Interviewer: A tryptophan lies on one strand of this site, with loops from both antibody chains gathered around it. It belongs to our target, the PKD domain of human polycystin-1-like protein 1, and the binder is an antibody Fv.

The target sequence: SVSVYTNGTVFATDTDITFTAVTKETIPLEFEWYFGEDPPVRTTSRSIKKRLSIPQWYRVMVKASNRMSSVVSEPHVIRVQKK

The starting design: VH: EVQLVESGGGLVQPGGSLRLSCAASGFDLSYKILNWVRQAPGKGLEWVGEIINEDSPGTTHYAESVKGRFTISRDDSKNSLYLQMNSLKTEDTAVYYCARIVLLRRDDDDDDDDEAPWGQGTTVTVSS VL: DIVMTQTPLSLSVTPGQPASISCKSSQSLQFDDDDYLLNWVLQKPGQSPQRLIYEGSKRDSGVPDRFSGSGSGTDFTLKISRVEAEDVGVYYCMQIMGRYTFGQGTKLEIK

Predicted complex (target, then binder):
Amino acid sequence: SVSVYTNGTVFATDTDITFTAVTKETIPLEFEWYFGEDPPVRTTSRSIKKRLSIPQWYRVMVKASNRMSSVVSEPHVIRVQKK
Amino acid sequence: EVQLVESGGGLVQPGGSLRLSCAASGFDLSYKILNWVRQAPGKGLEWVGEIINEDSPGTTHYAESVKGRFTISRDDSKNSLYLQMNSLKTEDTAVYYCARIVLLRRDDDDDDDDEAPWGQGTTVTVSS
Amino acid sequence: DIVMTQTPLSLSVTPGQPASISCKSSQSLQFDDDDYLLNWVLQKPGQSPQRLIYEGSKRDSGVPDRFSGSGSGTDFTLKISRVEAEDVGVYYCMQIMGRYTFGQGTKLEIK
């Protein structure tokens, strides 16, 4: 399984937010991140820094994949707001 | 005009299969999270599942009641959403709606947070 | 899954009188002091469901101000200050924190 972690749940627009894919797998994985309805972002790192410009609630999910299979996380809800 | 239209419902025997379609118009499905919701006769709404994007495996979540039997897919080039239902049971009898559930508001938004459309529904009857 | 429990399941109201619908969740839907990850959805007879209240208390466009949502933690309430004939239908609470789930529905009728 995989889950999304952030340090907090409320953030300001246009700041770096660190999203971490939490998994017990130690083998190399590819990650695809979904930030609400924004275009997805791919990483090979378990962490991504993302700036979100639109002040709204974001339902965030991450898909972790290897050659054999993939799994998508449960939703992680955060709020982005003007400072 | 933003619209979702379901089709493909009908009568099927237990153990059978049926494929539902949902055609979107007036907006582009790309990157939208899409849902199937059903309503059994005389009962409440039940979320069936969601699909996050067009990519192959791992972009869907399902209600436990349909997991392993139902498959959601989408073809963004045809602006369409699909529900493949296998191993149908009498308790799957319901009106099936496709929906883009817009739950997220912009903190500084005024009136541009339009409700996502629900379709009009298509009826599936599973009966001997 | 987060379980949503509505009471009552059926409600018969004289026009002009208030109505109140309760919804309880199996875990907190509170996001902060003022906001809840909960919607109210209305299905009028013969129609598809439509969102009525979002974020616990905010009315969608065109929703009369006689509708109000409130709550905290796991307990939520939809109130109609003066029921009118067009308010008949089935009201659902719906949590938006995780995979979506609905309450059983509350059928509102005019007596």

How do they meet?

Designer: That tryptophan, target W57, touches heavy L104 and light F31, D35, L37 and E55, numbering sequentially along each chain. Salt bridges join target R79 to light D32 and D35, target R59 to heavy E50, and target E37 to heavy R100. All the structures and binding effects here come from computational prediction, with no laboratory measurement behind them.

Interviewer: What happens with heavy Y31->G, heavy I33->Y and light K58->N?

Designer: Heavy Y31 rests on target P39 and P40, heavy I33 hydrogen-bonds through its backbone to target E37, and light K58 has no lasting contact. The modelled interaction gets slightly stronger, making this variant the reference, the best design so far, on which further mutations are built. Heavy Y33 keeps the backbone bond, adds a hydrogen bond to the backbone of target G36, and covers target G36, E37 and M61. That may outweigh the lost proline contacts, though the three mutations share the credit.

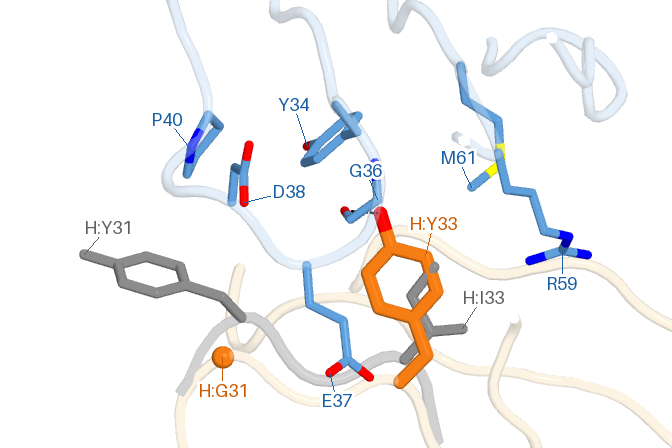
Heavy I33->Y and Y31->G near target G36, E37, P40 and M61, with old side chains gray, new ones orange and target residues blue. Each close-up shows one of several predicted models, with close polar atoms joined by dashes; the text goes by what most predictions agree on, which may be fewer bonds.

Interviewer: And light D33->H with light E55->M?

Designer: Light D33 has no steady partner, and light E55 only grazes target W57. The modelled interaction weakens, so the reference stays. Light M55 now lies against target W57, but heavy L103 loses target W57, R59 and V77. The methionine may disturb the packing around the tryptophan, although its effect can't be separated from the histidine's.

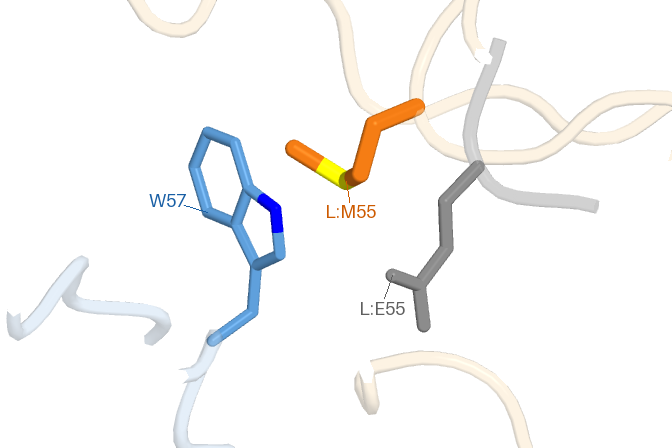
Light E55->M beside target W57.

Interviewer: What about heavy R105->S and light D33->Y?

Designer: Heavy R105 leans on target Q56, while light D33 is unengaged. The modelled interaction is about the same, and neither mutation is kept. Light Y33 reaches target V10 and R79, but the serine makes only glancing contacts and heavy L103 again loses its partners. Gains and losses plausibly cancel.

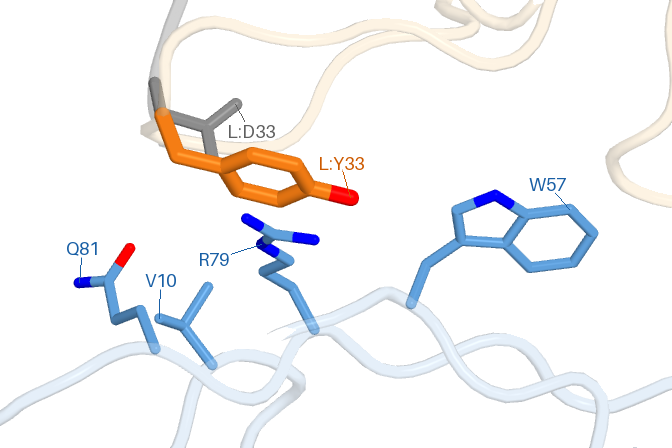
Light D33->Y with target V10, W57, R79 and Q81.

Interviewer: Suppose we combine heavy G31->N, L103->V and R105->L.

Designer: Heavy G31 brushes target E37, heavy L103 lies across target W57, R59 and V77, and heavy R105 touches target Q56. This variant's modelled interaction is far weaker, and it is dropped. Heavy N31 still only brushes target E37, while heavy V103 and L105 make no steady contact. Disengaging two CDR-H3 positions together may be costly, as may the approach of heavy R106 to the similarly charged target K82.

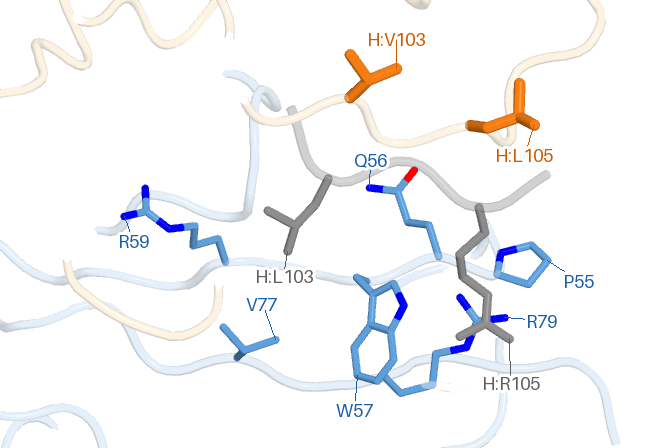
Heavy L103->V and R105->L near target Q56, W57, R59 and V77.

Interviewer: How does light M97->L fare alone?

Designer: The methionine skims target P75 and V77. With leucine the modelled interaction is essentially unchanged, so methionine stays. Light L97 settles on target V77, and heavy L104 takes over from heavy L103 against target W57. It looks like an even exchange of hydrophobic contacts.

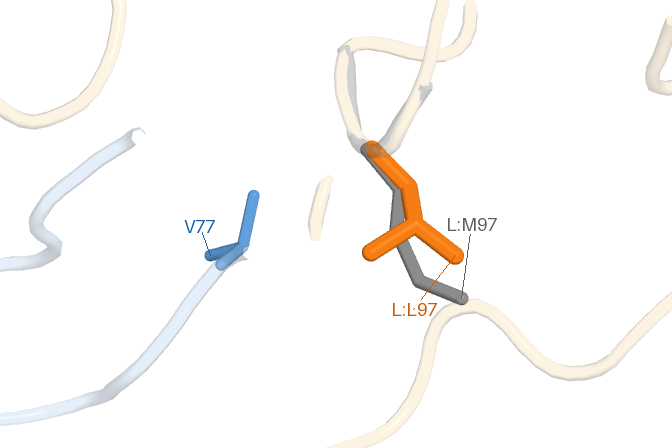
Light M97->L beside target V77.

Interviewer: Take heavy D114->N, light F31->V and light D35->Y.

Designer: Heavy D114 has no stable contact. Light F31 touches target T9, W57 and V77, while light D35 rests on target W57 and forms a salt bridge with target R79. Together the mutations weaken the modelled interaction and are set aside. Both new light-chain residues touch target W57, and the tyrosine hydrogen-bonds to target Q81, but the salt bridge is gone. Either the lost charge or the smaller side chain at light 31 could be responsible.

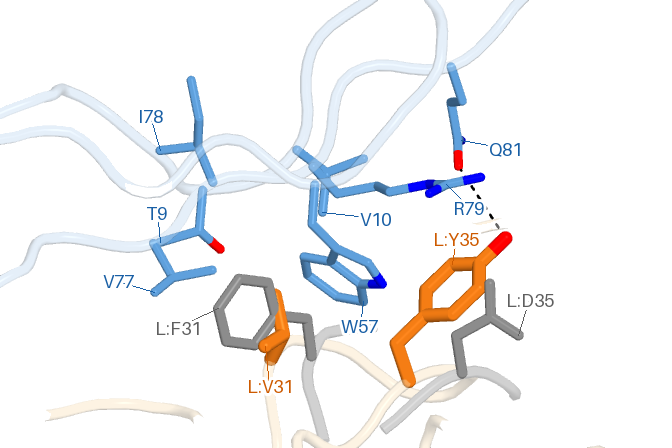
Light F31->V and D35->Y near target T9, W57, V77, R79 and Q81.

Interviewer: And light D35->Y by itself?

Designer: It replaces the same aspartate against target W57 and R79. Again the modelled interaction gets weaker, and the aspartate stays. The tyrosine keeps contact with target W57 but loses R79. With the mutation isolated, the likely lesson is that an aromatic ring here doesn't make up for a carboxylate facing the arginine.

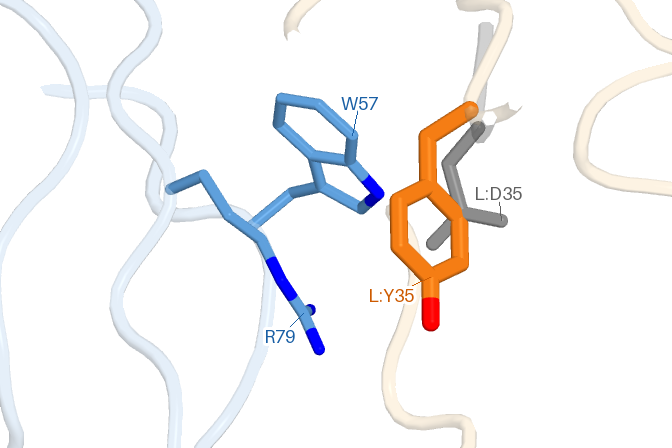
Light D35->Y with target W57 and R79.

Interviewer: What if light F31->V comes with light R99->L?

Designer: Light F31 spans target T9, W57 and V77, and light R99 makes a salt bridge with target E74. A slightly stronger modelled interaction results, and this becomes the reference. Light V31 holds on to target W57, light L99 lies along target E74 and P75, and heavy N53 gains packing against target Y34. An exposed salt bridge often contributes little, so leucine against proline may be a fair replacement, but neither mutation is tested alone.

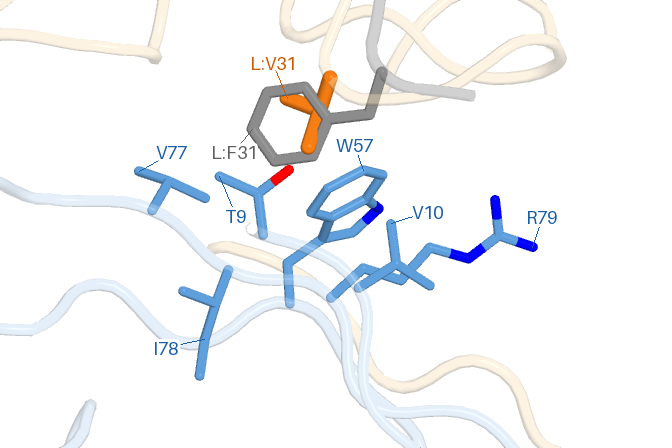
Light F31->V near target T9, W57, V77 and R79.

Interviewer: What comes of heavy R100->Y, heavy R105->H and light D32->H?

Designer: In this reference, heavy R100 pairs with target E37 and light D32 with target R79, while heavy R105 grazes target P55 and Q56. The modelled interaction holds about level, and the reference stands. Heavy Y100 hydrogen-bonds to target E37, heavy H105 to the backbone of target P55, and light H32 touches target V10 and R79. These contacts seem to compensate for the two salt bridges.

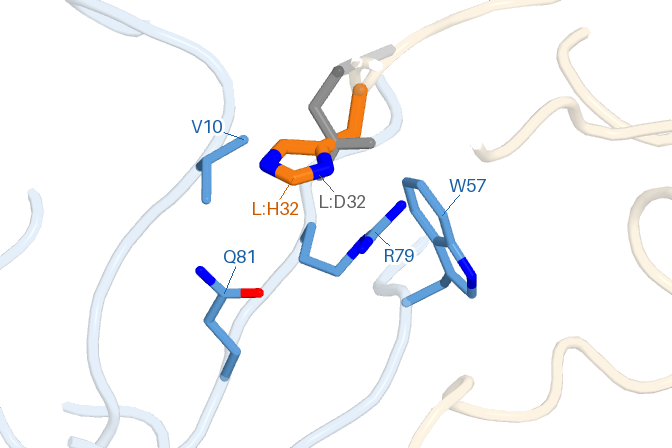
Light D32->H with target V10, W57, R79 and Q81.

Interviewer: And heavy D107->F with light I96->Y?

Designer: Heavy D107 scarcely reaches target P55, and light I96 scarcely reaches target V77. There is no appreciable change in the modelled interaction's strength, so neither is carried forward. The phenylalanine nestles among target residues including F35, L52, Y58 and V60, and the tyrosine meets target W57. Meanwhile heavy E50 and L103 lose contacts with target R59. The pose shifts, apparently giving up about as much as it gains.

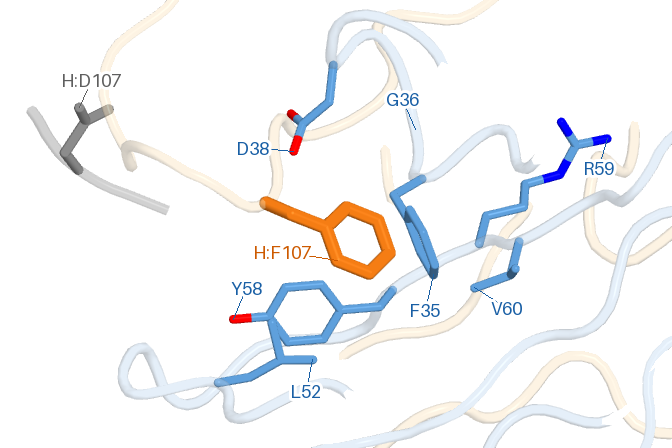
Heavy D107->F near target F35, L52, Y58 and V60, with the old binder laid onto the new pose.

Interviewer: How about heavy D28->S, heavy Y33->I and light L99->P?

Designer: Heavy D28 has no regular partner, heavy Y33 covers target G36, E37 and M61, and light L99 touches target E74 and P75. The modelled interaction comes out weaker, leaving the reference in place. Proline keeps the leucine's partners and serine stays unengaged, but isoleucine loses target G36 and M61. That points to the tyrosine, consistent with the first variant, although proline could also reshape its loop.

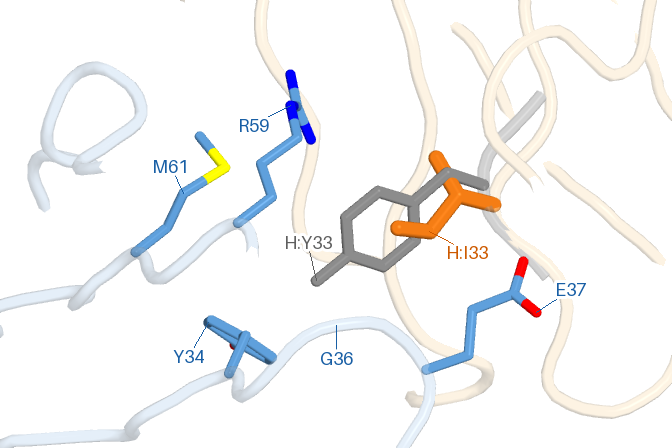
Heavy Y33->I near target Y34, G36, E37, R59 and M61.

Interviewer: What do heavy E50->Q and I52->Y do?

Designer: Heavy E50 forms a salt bridge with target R59, and heavy I52 sits on target Y34 and M61. The modelled interaction becomes much weaker, and both are discarded. Glutamine hardly touches target R59. Tyrosine keeps target Y34 but trades M61 for E37 and the backbone of D38, while heavy Y33 and N53 lose hydrogen bonds to target G36 and Y34. The larger ring may displace its neighbours, though the lost charge could contribute.

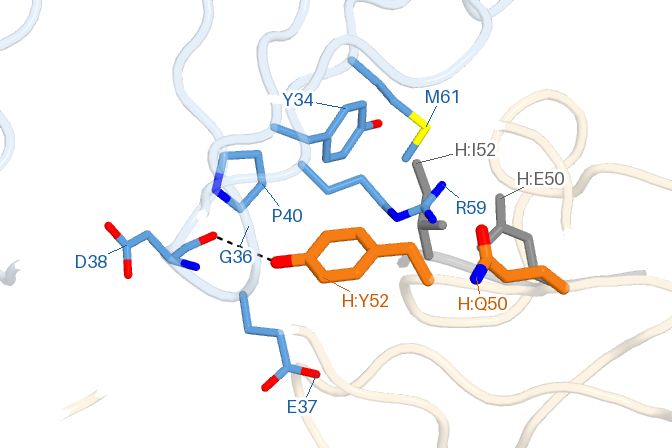
Heavy I52->Y and E50->Q near target Y34, E37, D38, R59 and M61.

Interviewer: And heavy E50->D?

Designer: This shortens the acid paired with target R59 by one carbon. The modelled interaction gets stronger, and the variant becomes the reference. Heavy D50 has no steady target contact, but the backbones of light I96 and G98 gain hydrogen bonds to target R59. Perhaps the shorter side chain lets the arginine settle against CDR-L3 while keeping a negative charge nearby.

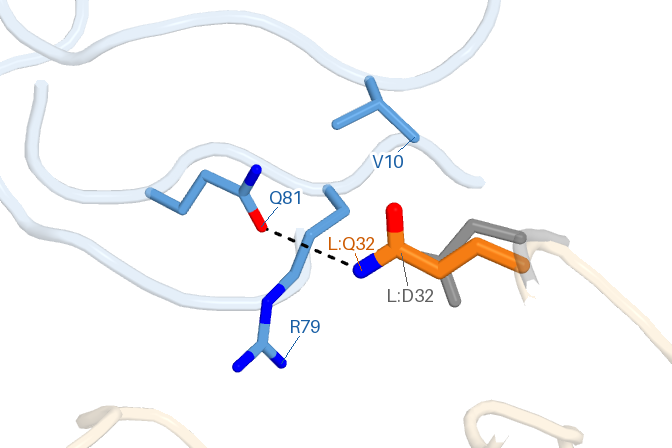
Heavy E50->D beside target R59 and M61.

Interviewer: Before that mutation is adopted, where do heavy R100->M, heavy L104->R and light D32->Q stand against the preceding reference?

Designer: There heavy R100 and light D32 bridge to target E37 and R79, and heavy L104 skims target Q56 and W57. The modelled interaction stays much the same, and none is kept. Heavy M100 disengages, heavy R104 bonds backbone to backbone with target W57, and light Q32 meets target V10 and Q81. Heavy K32 takes over the bridge to target E37, which may cushion the loss.

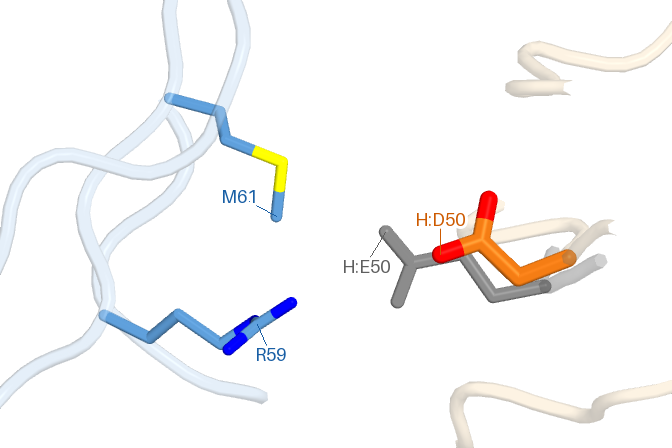
Light D32->Q with target V10, R79 and Q81.

Interviewer: Which design is best overall?

Designer: The one carrying heavy Y31->G, I33->Y and E50->D with light F31->V, K58->N and R99->L. Its modelled interaction is far stronger than the starting design's, and its interface is predicted with confidence.

Its sequence: VH: EVQLVESGGGLVQPGGSLRLSCAASGFDLSGKYLNWVRQAPGKGLEWVGDIINEDSPGTTHYAESVKGRFTISRDDSKNSLYLQMNSLKTEDTAVYYCARIVLLRRDDDDDDDDEAPWGQGTTVTVSS VL: DIVMTQTPLSLSVTPGQPASISCKSSQSLQVDDDDYLLNWVLQKPGQSPQRLIYEGSNRDSGVPDRFSGSGSGTDFTLKISRVEAEDVGVYYCMQIMGLYTFGQGTKLEIK

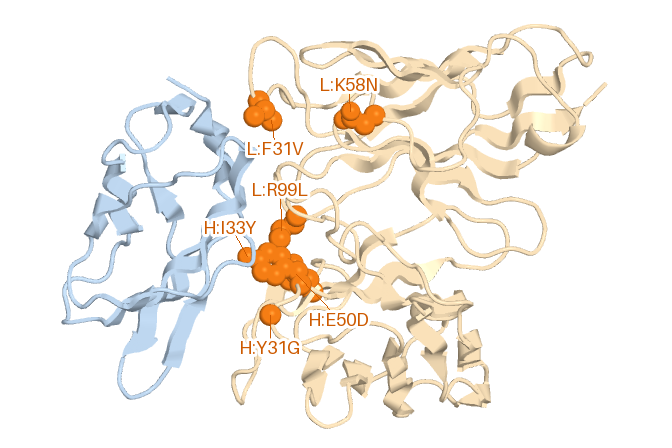
The whole final complex, with the target pale blue, the binder pale orange and side chains that differ from the start as orange spheres.

Interviewer: So what does this target want from a binder?

Designer: The predictions favor modest hydrophobic side chains around target W57 and V77, from heavy V102 and light L37, I96 and M97, with light E55 hydrogen-bonding to the tryptophan. They favor aspartate at light 35 facing target R79, whereas the charges at light 32 and heavy 100 appear replaceable. Target R59 seems best served by CDR-L3 backbone hydrogen bonds and a short acid at heavy 50. Tyrosine at heavy 33 suits target G36, E37 and M61, beside a compact isoleucine at heavy 52 on target Y34 and M61. The predictions argue against tyrosine at light 35 and, less certainly because those mutations come in groups, against methionine at light 55, a bulky heavy 52 with a neutral heavy 50, or shortening heavy 103 and 105 together.